User: The target is a PH domain-containing protein from Nitrospirales.

Target sequence: MSEPGESERIIWEGYPSWGQFTWLYFFSLWTGLRGLFLLRVGFPGWEMWFVGAGMLLGVVVILRYWAKYLLTSKRVVLRNGYSGKDMASVEFERVKSVEVMQGPVSRILGIGTLVVQCEGSGRSVRFRGIKDPEVIETKLRALLPPSSPVLTQQPS

Starting binder: DEKEELEELMEEIPEEAFKDPDDDWNLFDKMYDVLKILMMLAFLYDMGALSKENIEEYKKIAKQKGDSLENLMKLSEGMMAEMFAEMAASQ

This is the structural model for those sequences.
Amino acid sequence: MSEPGESERIIWEGYPSWGQFTWLYFFSLWTGLRGLFLLRVGFPGWEMWFVGAGMLLGVVVILRYWAKYLLTSKRVVLRNGYSGKDMASVEFERVKSVEVMQGPVSRILGIGTLVVQCEGSGRSVRFRGIKDPEVIETKLRALLPPSSPVLTQQPS
Amino acid sequence: DEKEELEELMEEIPEEAFKDPDDDWNLFDKMYDVLKILMMLAFLYDMGALSKENIEEYKKIAKQKGDSLENLMKLSEGMMAEMFAEMAASQ
């Protein structure tokens, strides 16, 4: 809260979708299957493959809760999910562009990356792996000031 | 031969990606992207789907300025999709 009599409301918040980590799930499964094969054949070293698979799943949990995405009434915020400190933020008055990026796998999963660029800077806030990114983009565009350059350009 | 070239590529990709460390906002995302690309390369090699021409293409893209990690990711996903499509067609 920055001032008495004004409040910053949270319009939307979220973490990256579990689907964002599809490749890590795949590699964890592949790693575990190799360990299972070695165990069945009786070849030494199978324990390390299972440890590796488990560690990859642990990494997914760590990565999922590392970044918290917030869309407030005044700004777009990237917050550290463990400490609660803001890592990056862009106020709506300073938003230069808003863009949704999807790869082929992301499109099938219905997730994407919302990129919000800051005016006068090469920096951007990225909401990676959010579900239904076009819905979030629409909400963001509705919050922009009428003079925003984003509203005079069509999204690509 | 191909294994040694792959090992050189797997060293080169992180080296080029972290060569210009001037953006704190992207460092963690960059590390994650590098990890994914390396895991995909290892998997493609293990499945026999990684040729010498592919390795050289990866090296060329890794040296690009700008969007090299994004382009490496696109190439990797495309090769994975093509490999799985061929496996499905052979069923």

Expert: All structures and binding outcomes here are computed rather than measured.

User: Does W25Q+D33Y+D46Y reduce the binder's affinity? Its Trp25 rests on target Ala88, Arg123, Ser124 and Val125, while Asp33 and Asp46 form salt bridges with target Arg128 and Arg34, respectively.

Expert: Yes, predicted affinity falls sharply, and no reliable pose emerges. Losing a large ring and both salt bridges may be responsible.

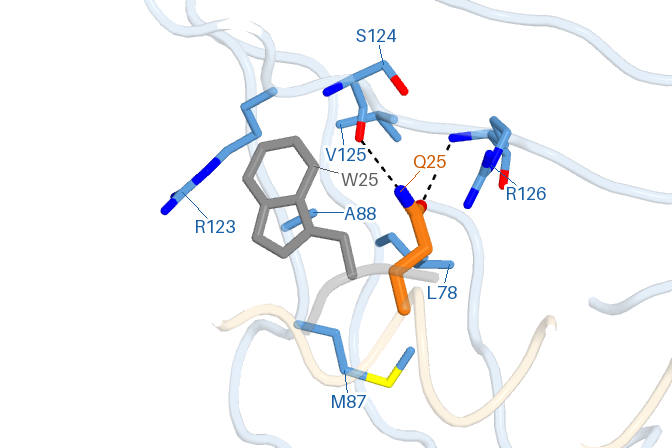
W25Q near target Ala88, Arg123 and Val125, with the old side chain gray, the new one orange and target residues blue. Each close-up shows one of several predicted models, with close polar atoms joined by dashes; the description keeps to bonds found in a majority of the models.

User: What's the binding outcome of D33S+F43N? Asp33 pairs with target Arg128, and Phe43 lies against target Phe26, Phe27 and Trp30.

Expert: A large predicted reduction, with the binder's placement uncertain. Polar asparagine probably suits that aromatic patch poorly, though the lost charge could also matter.

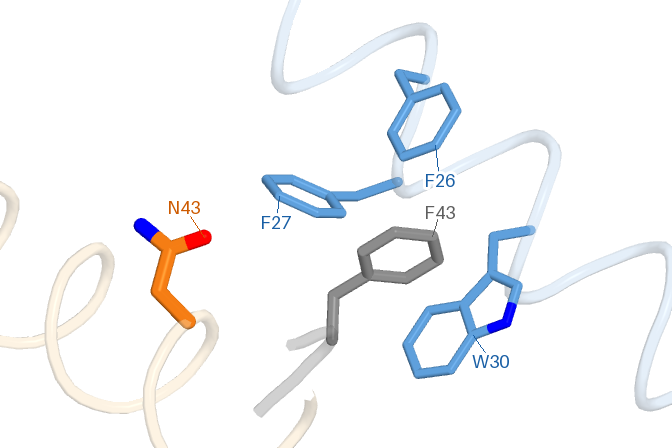
F43N overlaid on the earlier pose, beside target Phe26, Phe27 and Trp30.

User: Does D23E+D33S make the association less stable? Loop residue Asp23 grazes target Arg123, and Asp33 pairs with target Arg128.

Expert: Yes, the modelled association is far less stable and has no dependable pose. Because D23E preserves charge, D33S is the likelier cause, but it isn't isolated.

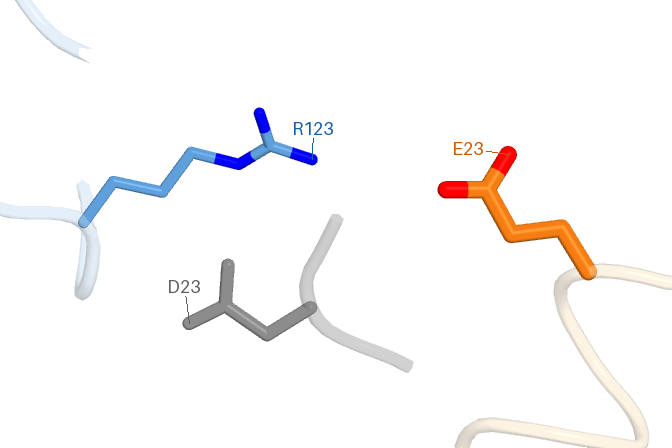
D23E overlaid on the earlier pose, beside target Arg123.

User: Does W25Y+M40L+F43L reduce affinity? Trp25 meets the target's strands, Met40 touches target Trp23 and Phe27, and Phe43 covers the aromatic patch.

Expert: Yes, computed affinity drops steeply. No trustworthy pose explains it, though shrinking these side chains together may leave gaps.

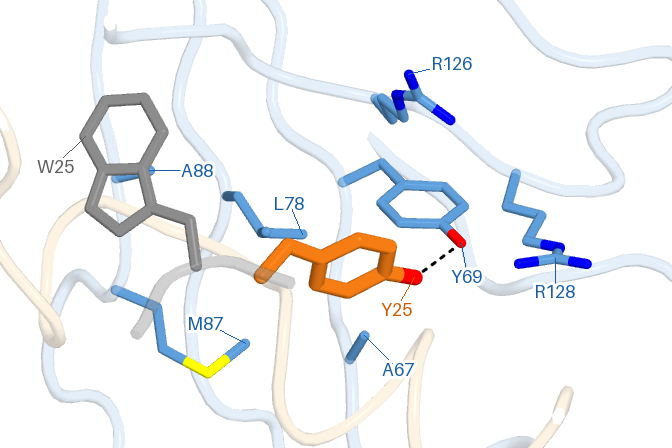
W25Y near target Met87, Ala88 and Arg128.

User: What's the outcome of W25Y alone, replacing the ring against target Ala88 and Val125?

Expert: No meaningful predicted shift, so the starting design remains the incumbent. Tyr25 only brushes target Arg128, but a new hydrogen bond from binder Asp24 to target Ser124 may compensate.

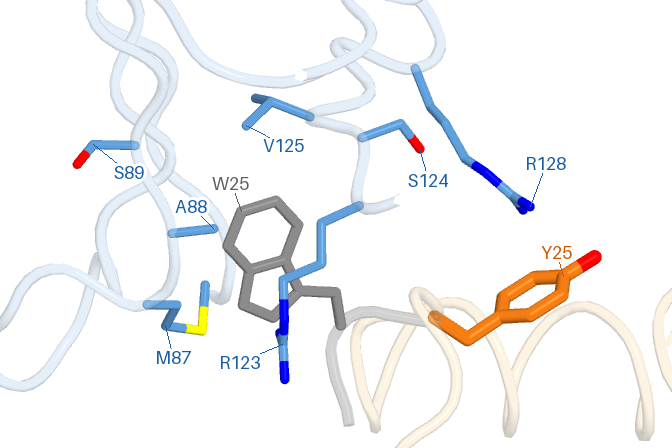
W25Y near target Ala88, Ser124 and Arg128.

User: Does E7F+M39L destabilize the association? Glu7, in the binder's first helix, has no persistent target contact; Met39, in its second, touches target Phe27.

Expert: No, predicted stability rises, and this becomes the incumbent. Leu39 reaches target Leu56 as well as Phe27, and binder Trp25 gains target Val90. Phe7 makes no lasting contact, so leucine's fit is the likelier, unproven, explanation.

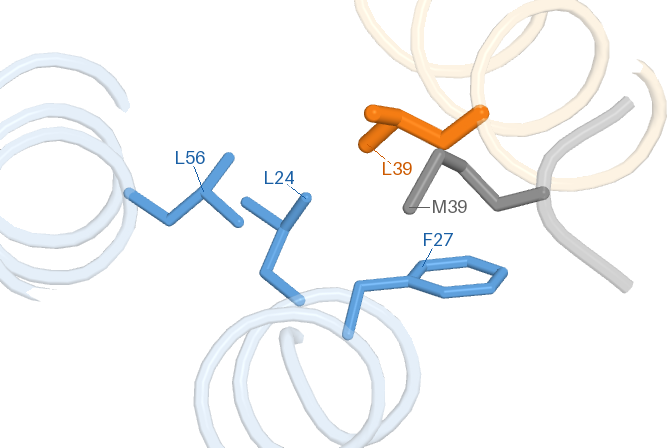
M39L beside target Leu24, Phe27 and Leu56.

User: Does adding M31V reduce affinity? Met31, in the second helix, leans on target Trp66.

Expert: No, predicted affinity increases, and the substitution is kept. Val31 still touches Trp66, now joined by binder Leu27. Binder Asp24 gains target Met87, and Phe28 trades target Leu63 for Leu78. The shorter side chain may let its neighbours settle closer.

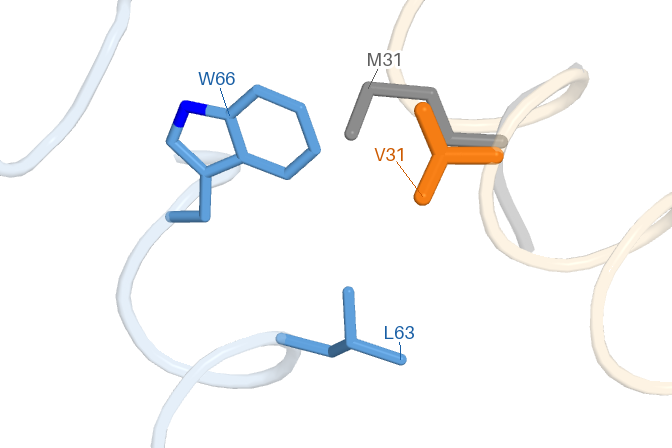
M31V beside target Leu63 and Trp66.

User: What's the binding outcome of L39F? Leu39 sits against target Phe27 and Leu56.

Expert: A predicted reduction. Phe39 keeps both partners, but binder Tyr32 loses target Gln20, and binder Met80 loses target Phe27. The bulkier ring may nudge the surfaces apart.

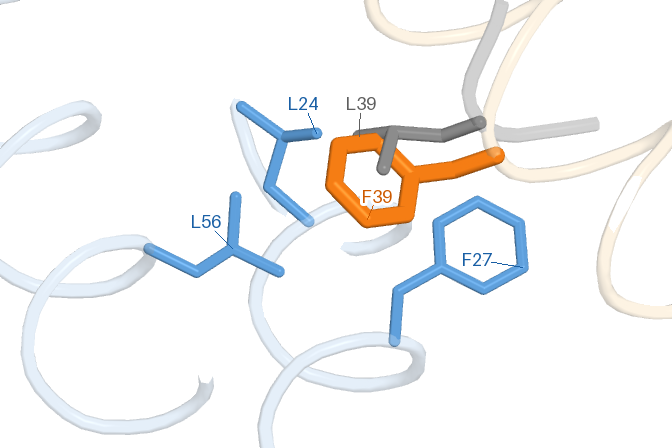
L39F beside target Phe27 and Leu56.

User: Does D23A+L39Q+D46G make the association less stable? In the incumbent, Asp23 and Asp46 pair with target Arg123 and Arg34, while Leu39 touches target Phe27 and Leu56.

Expert: Yes, much less stable in the prediction. The binder shifts, both salt bridges vanish, and Gln39 leaves Leu56 and hydrogen-bonds to target Trp23. Lost charge pairing and poorer hydrophobic packing could both contribute.

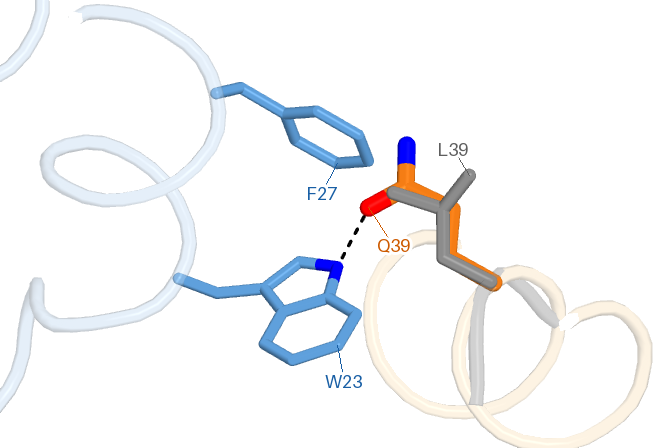
L39Q near target Trp23 and Phe27, with the old binder overlaid on the new pose.

User: Does D29Y+K36Y+M40W reduce affinity? Asp29 pairs with target Arg128, Lys36 touches target Trp23 near that same arginine, and Met40 meets target Trp23 and Phe27.

Expert: Yes, affinity is predicted to decrease. Tyr29 touches target Leu78 and hydrogen-bonds to the Arg126 backbone, Tyr36 keeps Trp23, and Trp40 meets target Phe26 and Phe27. These contacts may not repay the missing salt bridge.

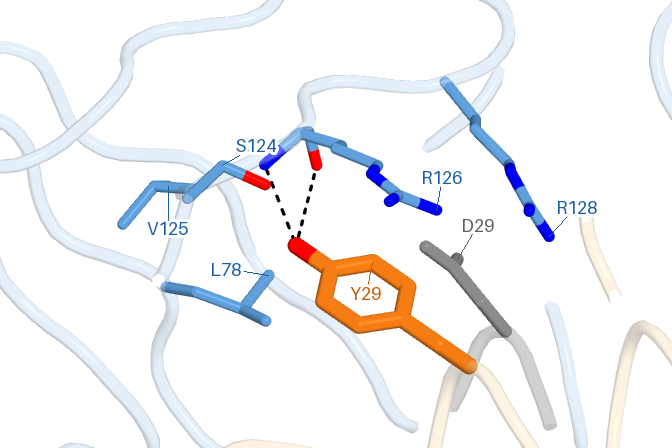
D29Y near target Leu78, Arg126 and Arg128.

User: What does D29W alone do to binding, replacing that partner of target Arg128?

Expert: It reduces predicted binding. Trp29 spreads over target Pro16, Gln20, Phe21 and Arg128, while binder Leu27 loses target Trp66. Both aromatic replacements suggest that charge matters more here than added surface.

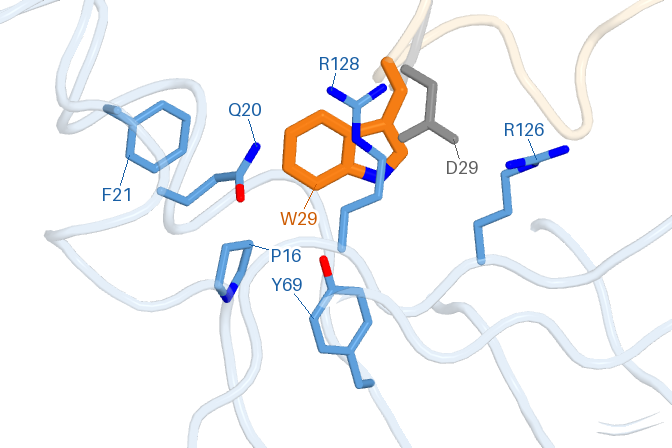
D29W near target Pro16, Gln20, Phe21 and Arg128.

User: Does F43M destabilize the association? Phe43 contacts target Phe26, Phe27 and Trp30.

Expert: No, computed stability is about the same, so the incumbent stays. Met43 reaches the same rings, suggesting that a long, flexible hydrophobic chain can stand in for phenylalanine.

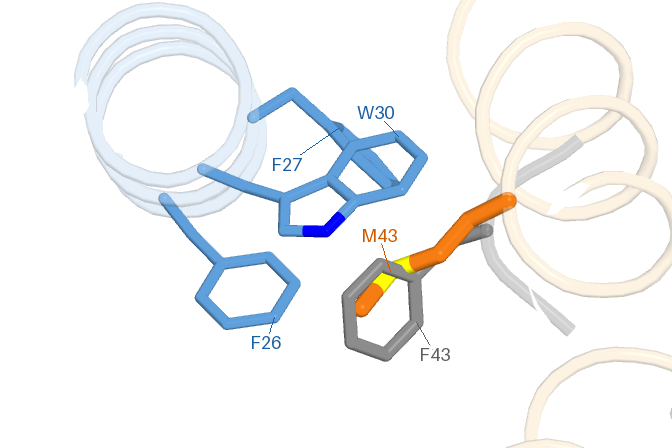
F43M beside target Phe26, Phe27 and Trp30.

User: Does F28T+D46K+F84L reduce affinity? Phe28 nestles among target residues including Trp66, Leu78 and Met87; Asp46 pairs with target Arg34; and Phe84, in the fourth helix, touches target Phe26.

Expert: Yes, predicted affinity decreases greatly. Thr28 retains only Trp66, with a hydrogen bond, Leu84 has no stable contact, and Lys46 puts positive charge beside Arg34. Repulsion and lost packing probably combine.

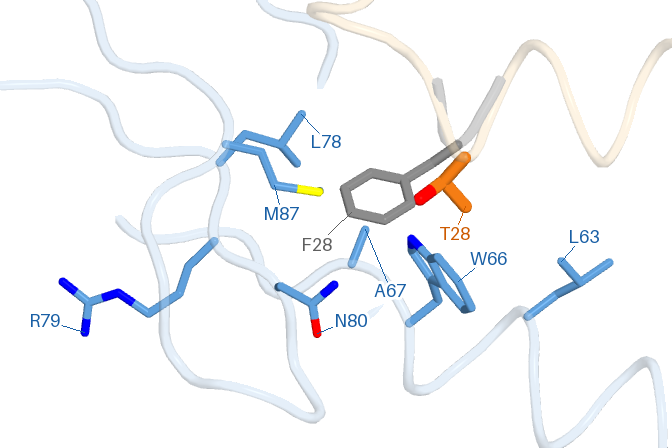
F28T near target Trp66, Leu78 and Met87.

User: What's the binding outcome of D24E+F28Y+F84Y? Asp24 touches target Met87, Phe28 adjoins target Trp66, and Phe84 meets target Phe26.

Expert: A predicted improvement, making this the incumbent. Tyr28 lies against target Leu63, Trp66 and Ala67 and hydrogen-bonds to the Leu63 backbone. Binder Trp25 and Tyr32 gain hydrogen bonds to target Ser124 and Gln20. Glu24 and Tyr84 only skim their partners, so Tyr28's hydroxyl plausibly helps, although no design isolates it.

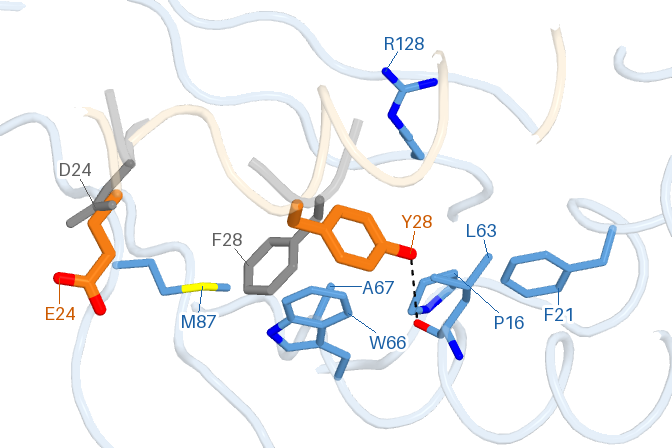
F28Y and D24E near target Leu63, Trp66, Ala67 and Met87.

User: Does M40Y+F43G make the association less stable? Met40 now touches target Phe27, and Phe43 still covers the aromatic patch.

Expert: Yes, modelled stability declines. Tyr40 keeps Phe27, but Gly43 hardly reaches it, and binder Asp23 loses its salt bridge to target Arg123. Glycine likely leaves the patch uncovered and may loosen the helix.

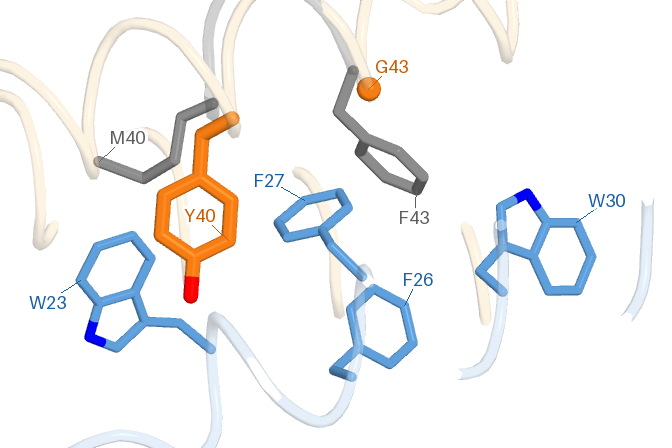
F43G and M40Y near target Phe26, Phe27 and Trp30.

User: Does K36E+A42G+D46H reduce affinity? Lys36 touches target Trp23, Ala42 has no regular target partner, and Asp46 bonds with target Trp30 and Arg34.

Expert: Yes, expected affinity is far lower. Glu36 retains Trp23 and Gly42 stays unengaged, while His46 merely grazes Arg34. Losing aspartate's hydrogen bond and salt bridge is a plausible cause, though the other substitutions may contribute.

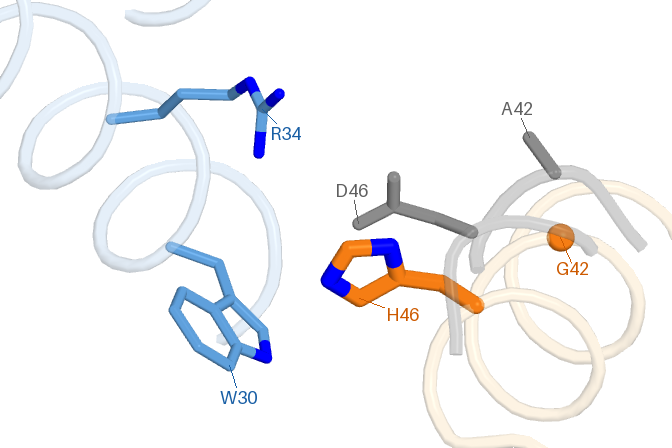
D46H and A42G with target Trp30 and Arg34.

User: What's the binding outcome of F43L+D46L? Phe43 meets the aromatic patch, and Asp46 holds target Trp30 and Arg34.

Expert: A large predicted reduction, with no pose firm enough to interpret. Leucine cannot reproduce aspartate's polar bonds and may cover the patch less well than phenylalanine.

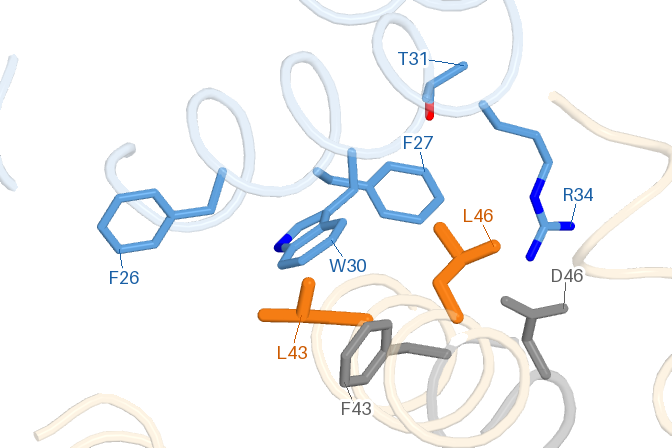
F43L and D46L near target Phe27, Trp30 and Arg34.

User: Which design is best overall?

Expert: The one carrying E7F+D24E+F28Y+M31V+M39L+F84Y. It has a confidently modelled interface and is predicted to bind far better than the start.

Its sequence: DEKEELFELMEEIPEEAFKDPDDEWNLYDKVYDVLKILLMLAFLYDMGALSKENIEEYKKIAKQKGDSLENLMKLSEGMMAEMYAEMAASQ

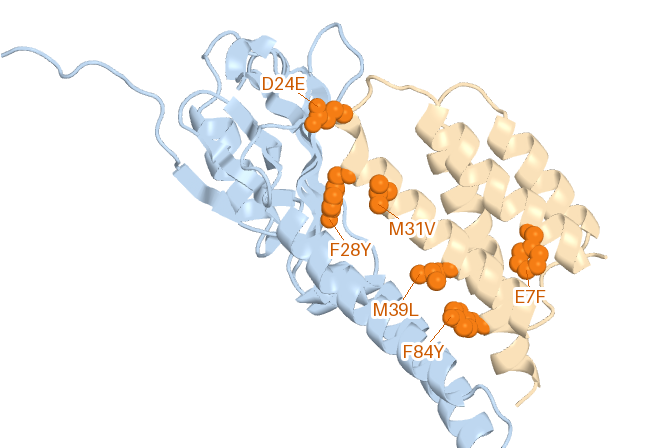
The final complex, with the target pale blue, the binder pale orange and side chains that differ from the start as orange spheres.

User: What does this target want from a binder?

Expert: The predictions favor a helix that combines fitted hydrophobic side chains with acids facing the target's arginines. Binder Trp25 covers the strands around target Ala88 and Val125, though tyrosine is tolerated. Beside target Trp66, they favor compact Val31 and an aromatic at binder position 28, possibly best as a hydrogen-bonding tyrosine. Binder Tyr32, Leu35 and Lys36 gather around target Trp23. Leucine suits position 39, against target Phe27 and Leu56, and either phenylalanine or methionine at 43 covers the aromatic patch.

They also favor keeping binder Asp29 and Asp33 for target Arg128, Asp46 for target Arg34, and perhaps Asp23 for target Arg123. Every design replacing Asp33 or Asp46 fares far worse, though always with other substitutions present. Avoid trading these acids for bulk, enlarging position 39, or putting small or polar residues at 28, 39 or 43.